# A minibinder for a Pseudonocardiales monooxygenase

The target was an antibiotic biosynthesis monooxygenase from Pseudonocardiales.

Target sequence: MLLVCRFSVSPDDVPRFTDRAARALELLAAQPGCRGGEAGRAIEAPEQWVLTVRFDSVDAYRRALGPFPVREHVHPLLAEADTSTESTHETLLSVTPGGSAARHPSLLT

Starting minibinder sequence: SMVVYLEGPGNGLPIAEAIARLYERRISEAPAIYIFEVEFEGRRYRVRVYYVPLMLDVLITRLN

Predicted starting complex, target first:
């Protein structure tokens, strides 16, 4: 499961946003079934940011959102994300370095 | 889905049920962070609503 959240961040807000994103990523990465994440900025549009997090399943994502430290520090940040596009995705294909494409069954169809 | 946290004493359940009905009908604004106070049965409550992907988080805390 892929969480992909998009944000518009003014230059003045970058230090605060980066600190909040770092804390959110650390809290989520400590949860069972989280496989890590990243925050990045669009190279050609520097006010456009993305937060990505990988989970073993939709259920793992939902469970990761339950602990109170996550609800206190992560939920406010995720609630600021742009919703013009969907943020939650099934992982249908994956490849590790040097490996072949792994196909994953869909739970939606 | 919706997760509700009722913090402390008081009767926050009717407030949570009202928010759930609004969520089922037409809460679609994003980003969706709503923090407000309500009075119910002579007590004040702080209501914090966070709209996160696949989850609506509602925290209700009695203030008095």
């Amino acid at each position: 499961m892929l969480l992909v959240c998009r944000f518009s961040v003014s230059p003045d807000d970058v230090p605060r946003f980066t600190d909040r994103a770092a804390r959110a990523l650390e809290l989520l990465a400590a949860q069972p079934g989280c496989r890590g994440g990243e925050a990045g900025r669009a190279i050609e549009a520097p006010e456009q940011w993305v937060l990505t997090v990988r989970f073993d399943s939709v259920d793992a994502y939902r469970r990761a959102l339950g602990p109170f430290p996550v609800r206190e520090h992560v939920h406010p940040l995720l609630a600021e994300a742009d919703t013009s596009t969907e943020s939650t995705h099934e992982t249908l294909l994956s490849v590790t370095p040097g490996g072949s494409a792994a196909r994953h069954p869909s739970l939606l169809t | 889905s919706m997760v509700v946290y009722l913090e402390g004493p008081g009767n926050g359940l009717p407030i949570a049920e009202a928010i759930a009905r609004l969520y089922e009908r037409r809460i679609s604004e994003a980003p969706a962070i709503y923090i407000f106070e309500v009075e119910f049965e002579g007590r004040r409550y702080r209501v914090r609503v966070y709209y996160v992907p696949l989850m609506l988080d509602v925290l209700i805390t009695r203030l008095n």

All structures and binding outcomes described here were predicted by computation, not measured.

## The binder's loops and its third and fourth strands

Round 1 combined two mutations in the binder's loops, A32->S and L54->G, and the variant ranked lower than the starting design. Neither design could be placed reliably on the target, so contacts could not explain the difference. Glycine removes a hydrophobic side chain and loosens the backbone, but its effect could not be separated from that of the serine. The starting design remained the current lead.

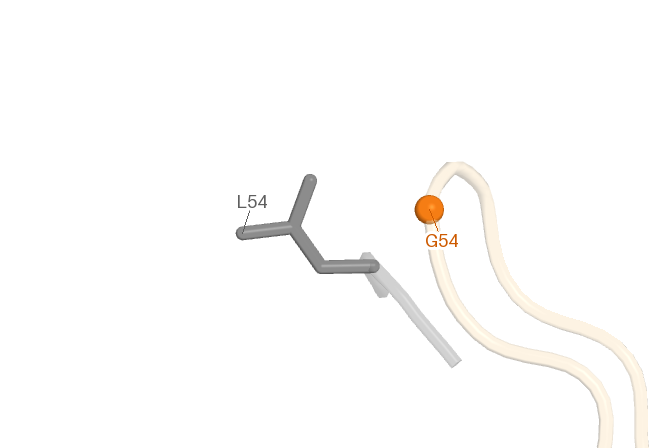
The L54->G site, with the old binder laid onto the new pose and no target residue near enough to draw; close-ups show old side chains in gray, new ones in orange and target residues in blue. The close-ups each come from a single predicted structure, whose polar contacts are dashed; the text counts only contacts that most of the models share.

Round 2 paired Y50->N, on the binder's third strand, with L54->F. The predicted effect was negative. An aromatic ring left the strand while another appeared in the loop, but the binding mode was still uncertain and offered no explanation. Both mutations were dropped.

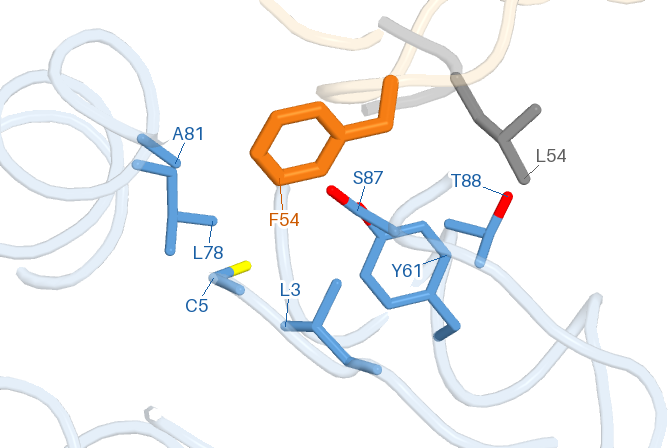
The L54->F site, with target residues including L3, Y61, L78, S87 and T88.

In round 3, D57->S on the fourth strand outperformed the starting design in silico. The binder now took up a well-defined position, with the serine lying against target H75 and hydrogen bonding to it. A small, neutral hydroxyl is plausibly cheaper to bury than a carboxylate, although the aspartate had no reliable contacts for comparison. This variant became the current lead.

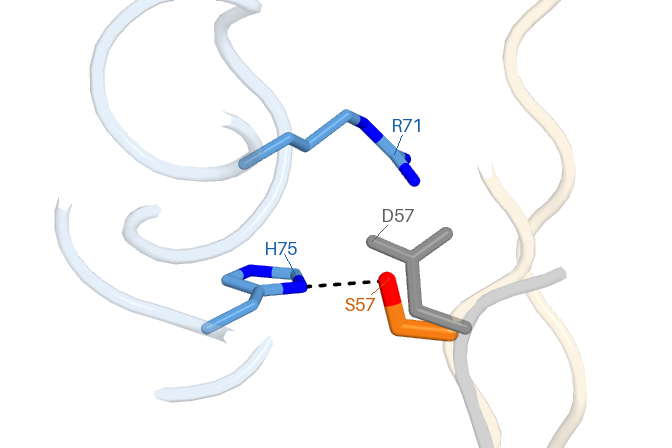
The D57->S site, with target R71 and H75.

Round 4 introduced V52->I on the third strand, and predicted affinity increased sharply. Valine had rested on target H75 and L78; isoleucine kept those contacts and also reached L65 and A79, suggesting that the extra carbon filled a largely hydrophobic patch more completely.

The changes spread to the first strand. Binder E7 gained a salt bridge with target R71, binder Y5 shifted from target F68 to G66, and binder V3 lost its contact with R71. I52 was carried forward alongside S57.

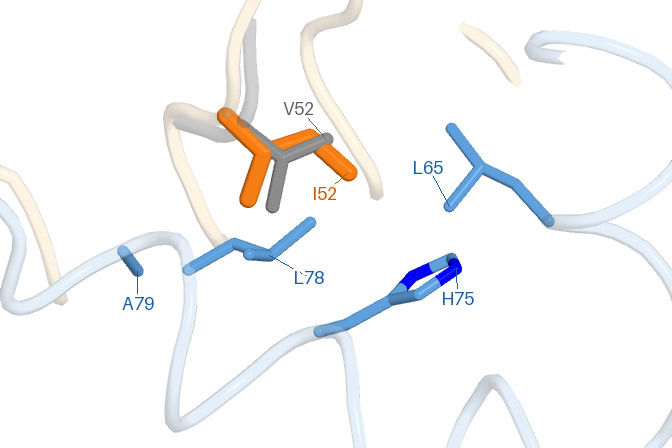
The V52->I site, with target L65, H75, L78 and A79.

## The target's helical face, from L65 to A79

With E7->D in round 5, the binder ranked far lower than the current lead. Glutamate had lain against target F68 and R71 and formed the salt bridge with the latter, whereas aspartate only grazed F68. Binder Y5 also lost target G66 and binder I52 lost target L65, though binder M55 picked up target R62. Since the charge was unchanged, the likely problem was reach: aspartate is one methylene shorter. E7 was retained.

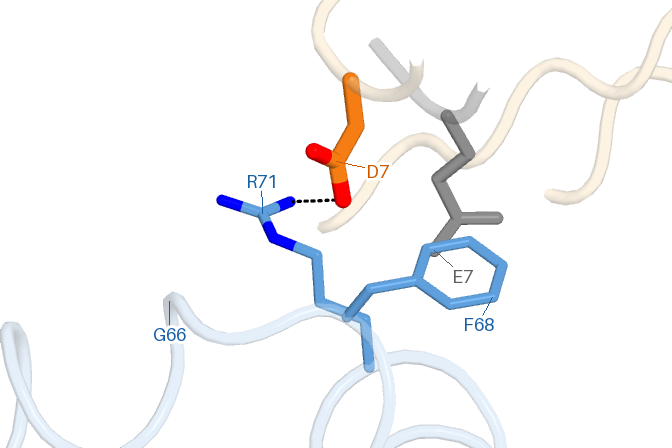
The E7->D site, with target G66, F68 and R71 and the old binder laid onto the new pose.

Round 6 tried Y50->R, which was predicted to destabilize the complex severely. The tyrosine had covered target H75, P76 and A79, and with arginine the binder no longer had a dependable placement. A flexible, charged chain was probably a poor substitute for a flat ring on this mostly nonpolar stretch of helix. The mutation was discarded.

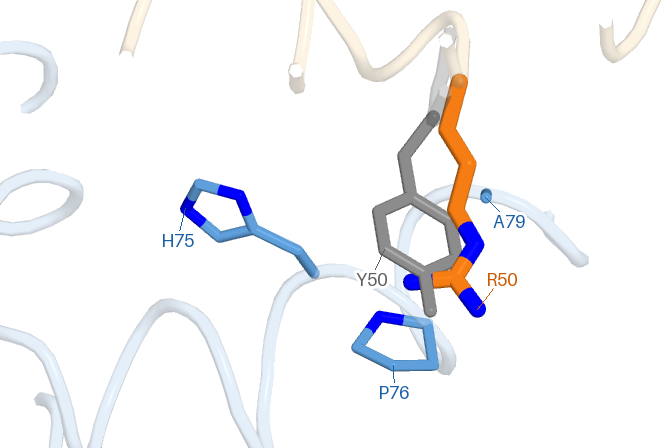
The Y50->R site, with target H75, P76 and A79.

The loop mutation A32->W, in round 7, had a strongly negative predicted effect and was not kept. Alanine had only brushed target A79, and tryptophan did no more despite its size. Meanwhile binder I52 came away from target L65, and binder M55 met target R62. The bulky ring may have disturbed the loop or the binder's seating, but the local contacts did not explain so large a drop.

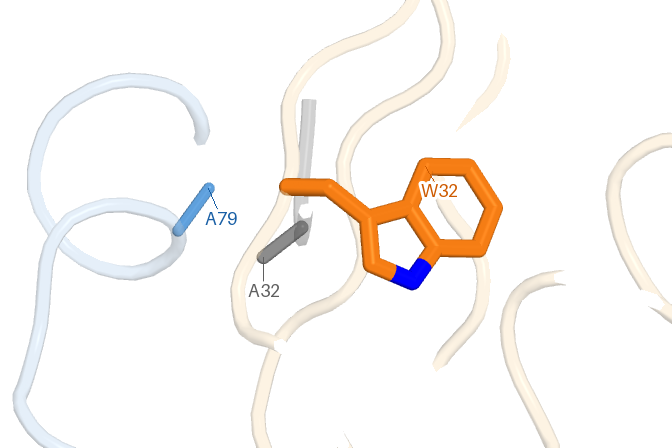
The A32->W site, with target A79.

Round 8 made Y5->V on the first strand, and the variant underperformed the current lead by a wide margin in silico. Tyrosine had spanned target G66, R71 and H75, while valine reached only R71. The salt bridge from binder E7 to R71 disappeared too, as did the contact of binder I52 with target L65. Valine generally suits a strand, so the cost more likely came from losing the ring's broad surface. Y5 stayed.

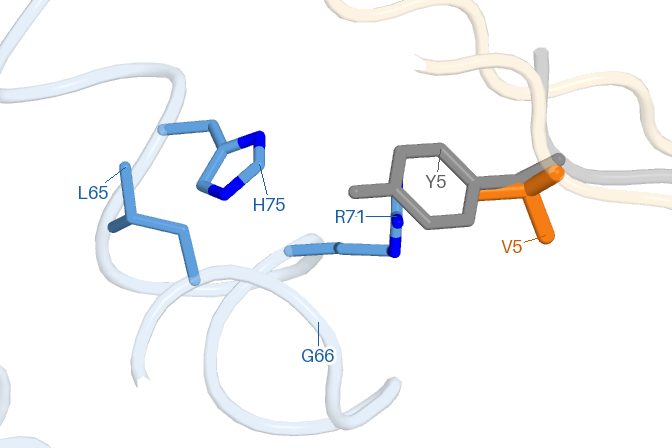
The Y5->V site, with target L65, G66, R71 and H75.

E7->Y and Y50->N came together in round 9, and predicted affinity decreased steeply. No trustworthy arrangement of the complex emerged. The pair removed both the carboxylate that engaged target R71 and the ring that covered target H75, P76 and A79. Given rounds 5 and 6, either loss could have mattered, and neither mutation was kept.

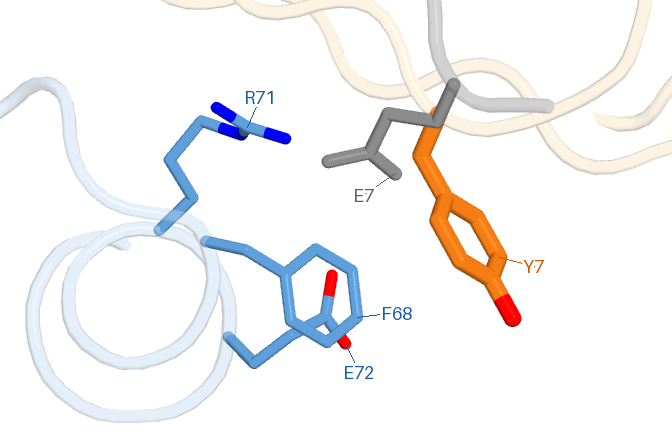
The E7->Y site, with target F68, R71 and E72 and the variant laid onto the earlier design's pose.

## The binder's sheet and its flanking loops

Round 10 joined G12->P in a loop with I33->K on the second strand; the variant ranked far lower and was set aside. Binder position 12 made no lasting contact with the target in either form. The lysine kept isoleucine's contact with target A79 and extended to E80, but binder E7 lost its salt bridge to target R71, and binder I52 lost target L65. Proline may have strained a loop that relied on glycine's flexibility, although this round could not apportion the blame.

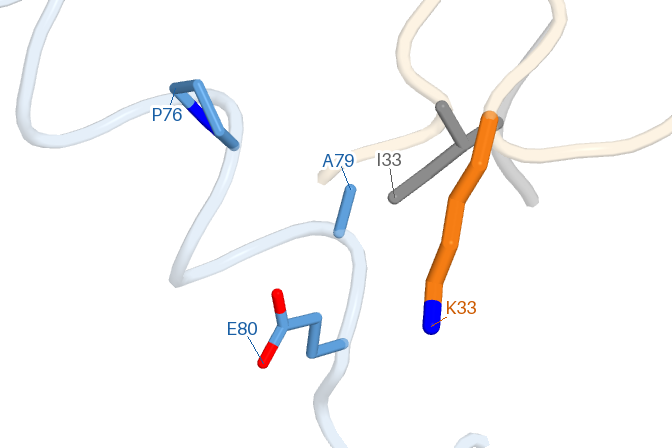
The I33->K site, with target P76, A79 and E80.

In round 11, Y5->Q was predicted to destabilize the complex markedly. Like valine before it, glutamine held on to target R71 but gave up G66 and H75, and binder I52 again parted from target L65. A short hydrophobic residue and a longer polar one had now fared alike, which pointed to the size and flatness of tyrosine as the useful features. The current lead was unchanged.

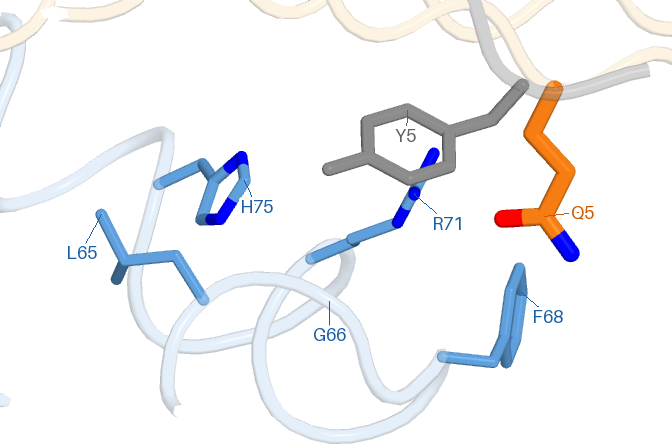
The Y5->Q site, with target L65, G66, F68, R71 and H75.

Round 12 placed L59->R on the fourth strand, with a large negative predicted effect. Leucine had leaned on target R71, whose side chain offers a nonpolar stem beneath its charged tip. The variant could not be positioned with confidence, so repulsion between the two arginines was a reasonable inference but no more. Leucine was retained.

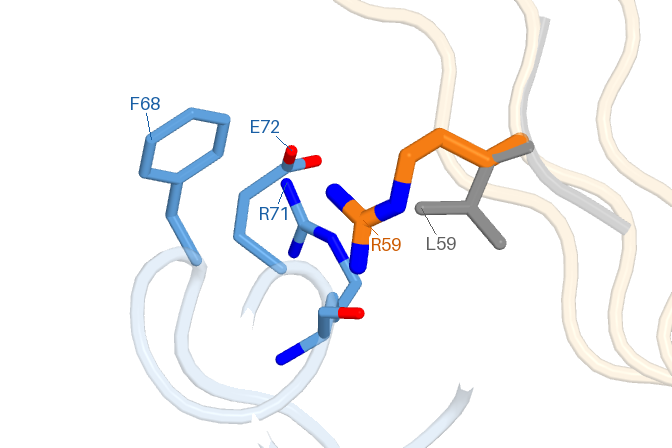
The L59->R site, with target F68, R71 and E72 and the variant laid onto the earlier design's pose.

On the same strand, M55->Y greatly underperformed in silico in round 13. Methionine had simply rested on target L65. Tyrosine also touched target R62 and H75 and hydrogen bonded to R71, while binder A32 settled against target A79 and the backbone of binder L54 hydrogen bonded to R62.

In exchange, binder E7 lost its salt bridge to R71, binder Y5 left target G66, and binder P53 left target L3. The ring seemed to have pushed the interface into a different fit, whose new contacts were worth less than those displaced. M55 stayed.

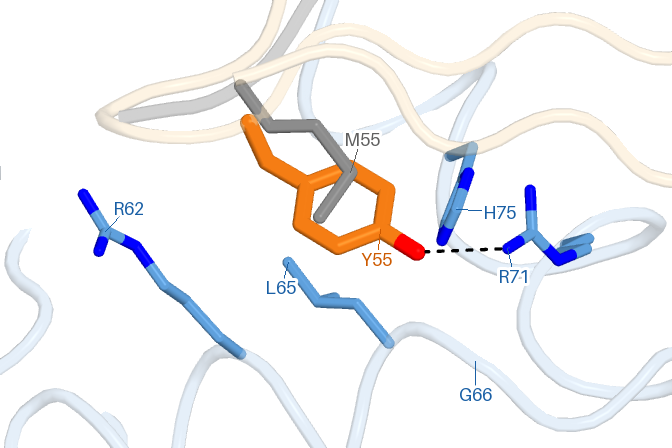
The M55->Y site, with target R62, L65, G66, R71 and H75.

Round 14 combined I33->K with Y51->R on the third strand, and this variant ranked higher than the current lead. The lysine preserved the contact with target A79 and formed a salt bridge with target E80, despite lying near the like charge of target R20. Binder position 51 only skimmed A79, whether as tyrosine or arginine.

The salt bridge was the most visible explanation, but neither mutation was tested alone. The contrast with round 10 suggested that G12->P had been harmful, that Y51->R helped, or both. K33 and R51 joined the current lead.

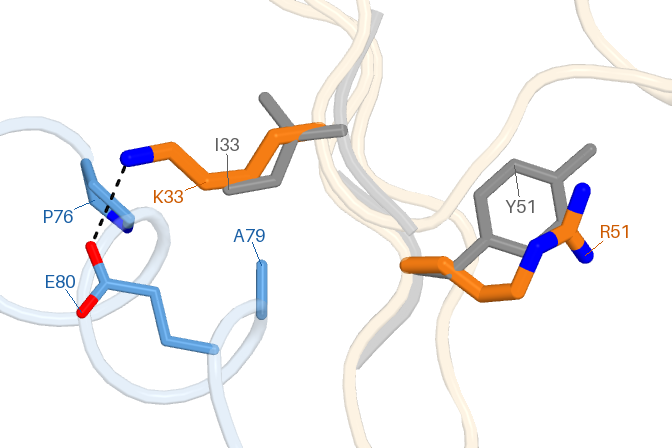
The I33->K and Y51->R sites, with target P76, A79 and E80.

## Positions on and away from the binding face

Round 15 brought G8->N in a loop and R26->E in the binder's helix, and predicted affinity decreased. Neither position engaged the target consistently before or after, though binder Y5 lost its contact with target H75. An indirect effect on loop shape or overall charge was possible, but the contacts did not identify a cause. Both mutations were dropped.

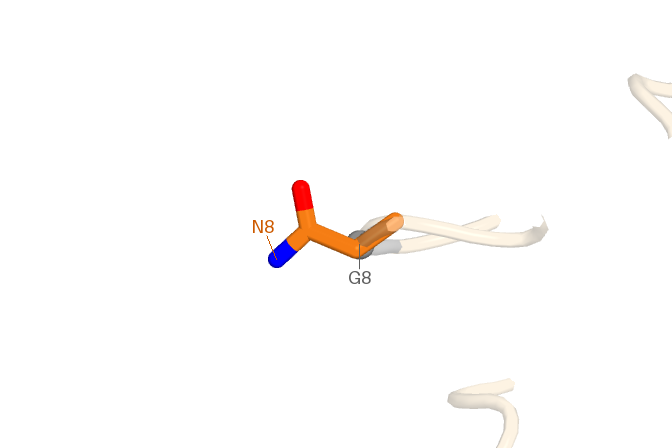
The G8->N site, with no target residue near enough to draw.

The round 16 pair, L6->M and Y50->K, ranked far lower than the current lead. Binder position 6 remained at the fringe of target R71, while the lysine kept target A79 but surrendered H75 and P76. Binder V3 moved against target L65, R71 and H75, yet binder Y5 lost H75, and binder E7 lost both target F68 and its salt bridge to R71. Removal of the Y50 ring was the likelier cause, in line with round 6, though L6->M could have contributed. Neither was carried forward.

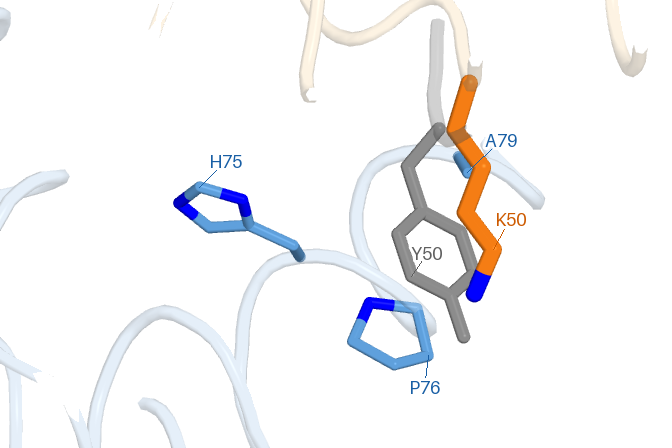
The Y50->K site, with target H75, P76 and A79.

Round 17 tested I60->V on the fourth strand, and the predicted effect was essentially neutral. Neither side chain made sustained contact with the target, so trimming a carbon here apparently mattered little, unlike the same difference at binder position 52. The current lead kept its isoleucine.

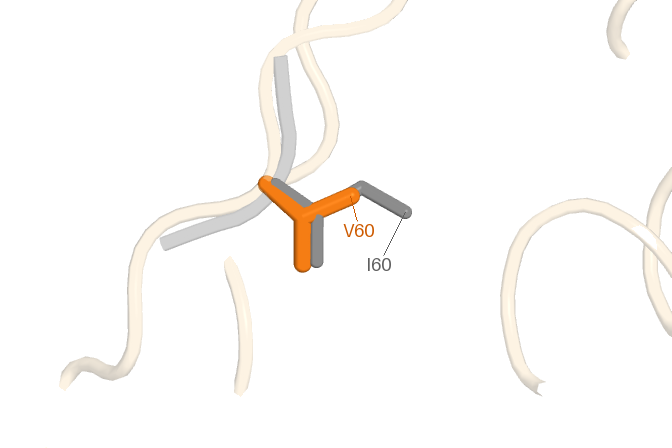
The I60->V site, with no target residue near enough to draw.

## The interface as a whole

The best design was the round 14 variant, carrying I33->K, Y51->R, V52->I and D57->S. It ranked far higher than the start, and its interface was predicted with confidence.

Final sequence: SMVVYLEGPGNGLPIAEAIARLYERRISEAPAKYIFEVEFEGRRYRVRVYRIPLMLSVLITRLN

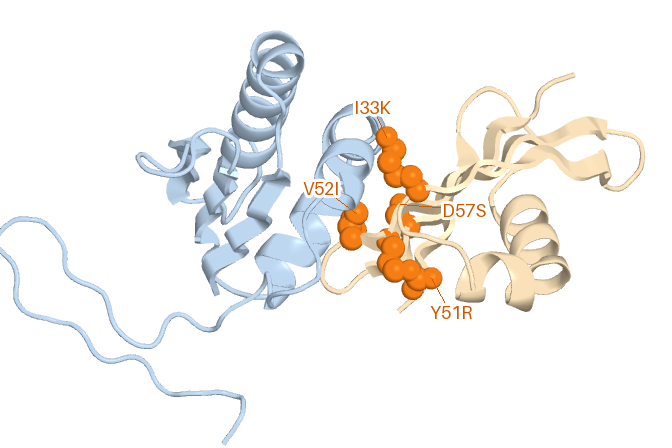
The whole final complex, with the target in pale blue, the binder in pale orange and side chains that differ from the start as orange spheres.

The predictions favored a binder sheet fitted closely to the target's helical face. At its center, they preferred isoleucine at binder position 52 against target L65, H75, L78 and A79, and a small, neutral hydrogen-bonding residue at 57 beside H75. Broad aromatic side chains suited binder positions 5 and 50, the first over target G66, R71 and H75, the second over H75, P76 and A79. Nonaromatic hydrophobic residues suited binder 55 and 59, against target L65 and R71 respectively. In the adjoining loop, binder P53 and L54 met target L3, Y61, S87 and T88, though neither was mutated alone.

Around this center, the favored design matched charges: a glutamate at binder 7 long enough to reach target R71, a lysine at binder 33 facing target E80, and binder R48, which was never varied, facing target E72.

The predictions disfavored shortening the acid at binder 7, replacing either tyrosine with the nonaromatic residues tried, placing aspartate at 57 or arginine at 59, and adding bulky rings at 32 or 55. The salt bridge from binder E7 to target R71 and the contact of binder I52 with target L65 vanished repeatedly in lower-ranked variants, so the predictions favored preserving them over adding contacts at their expense.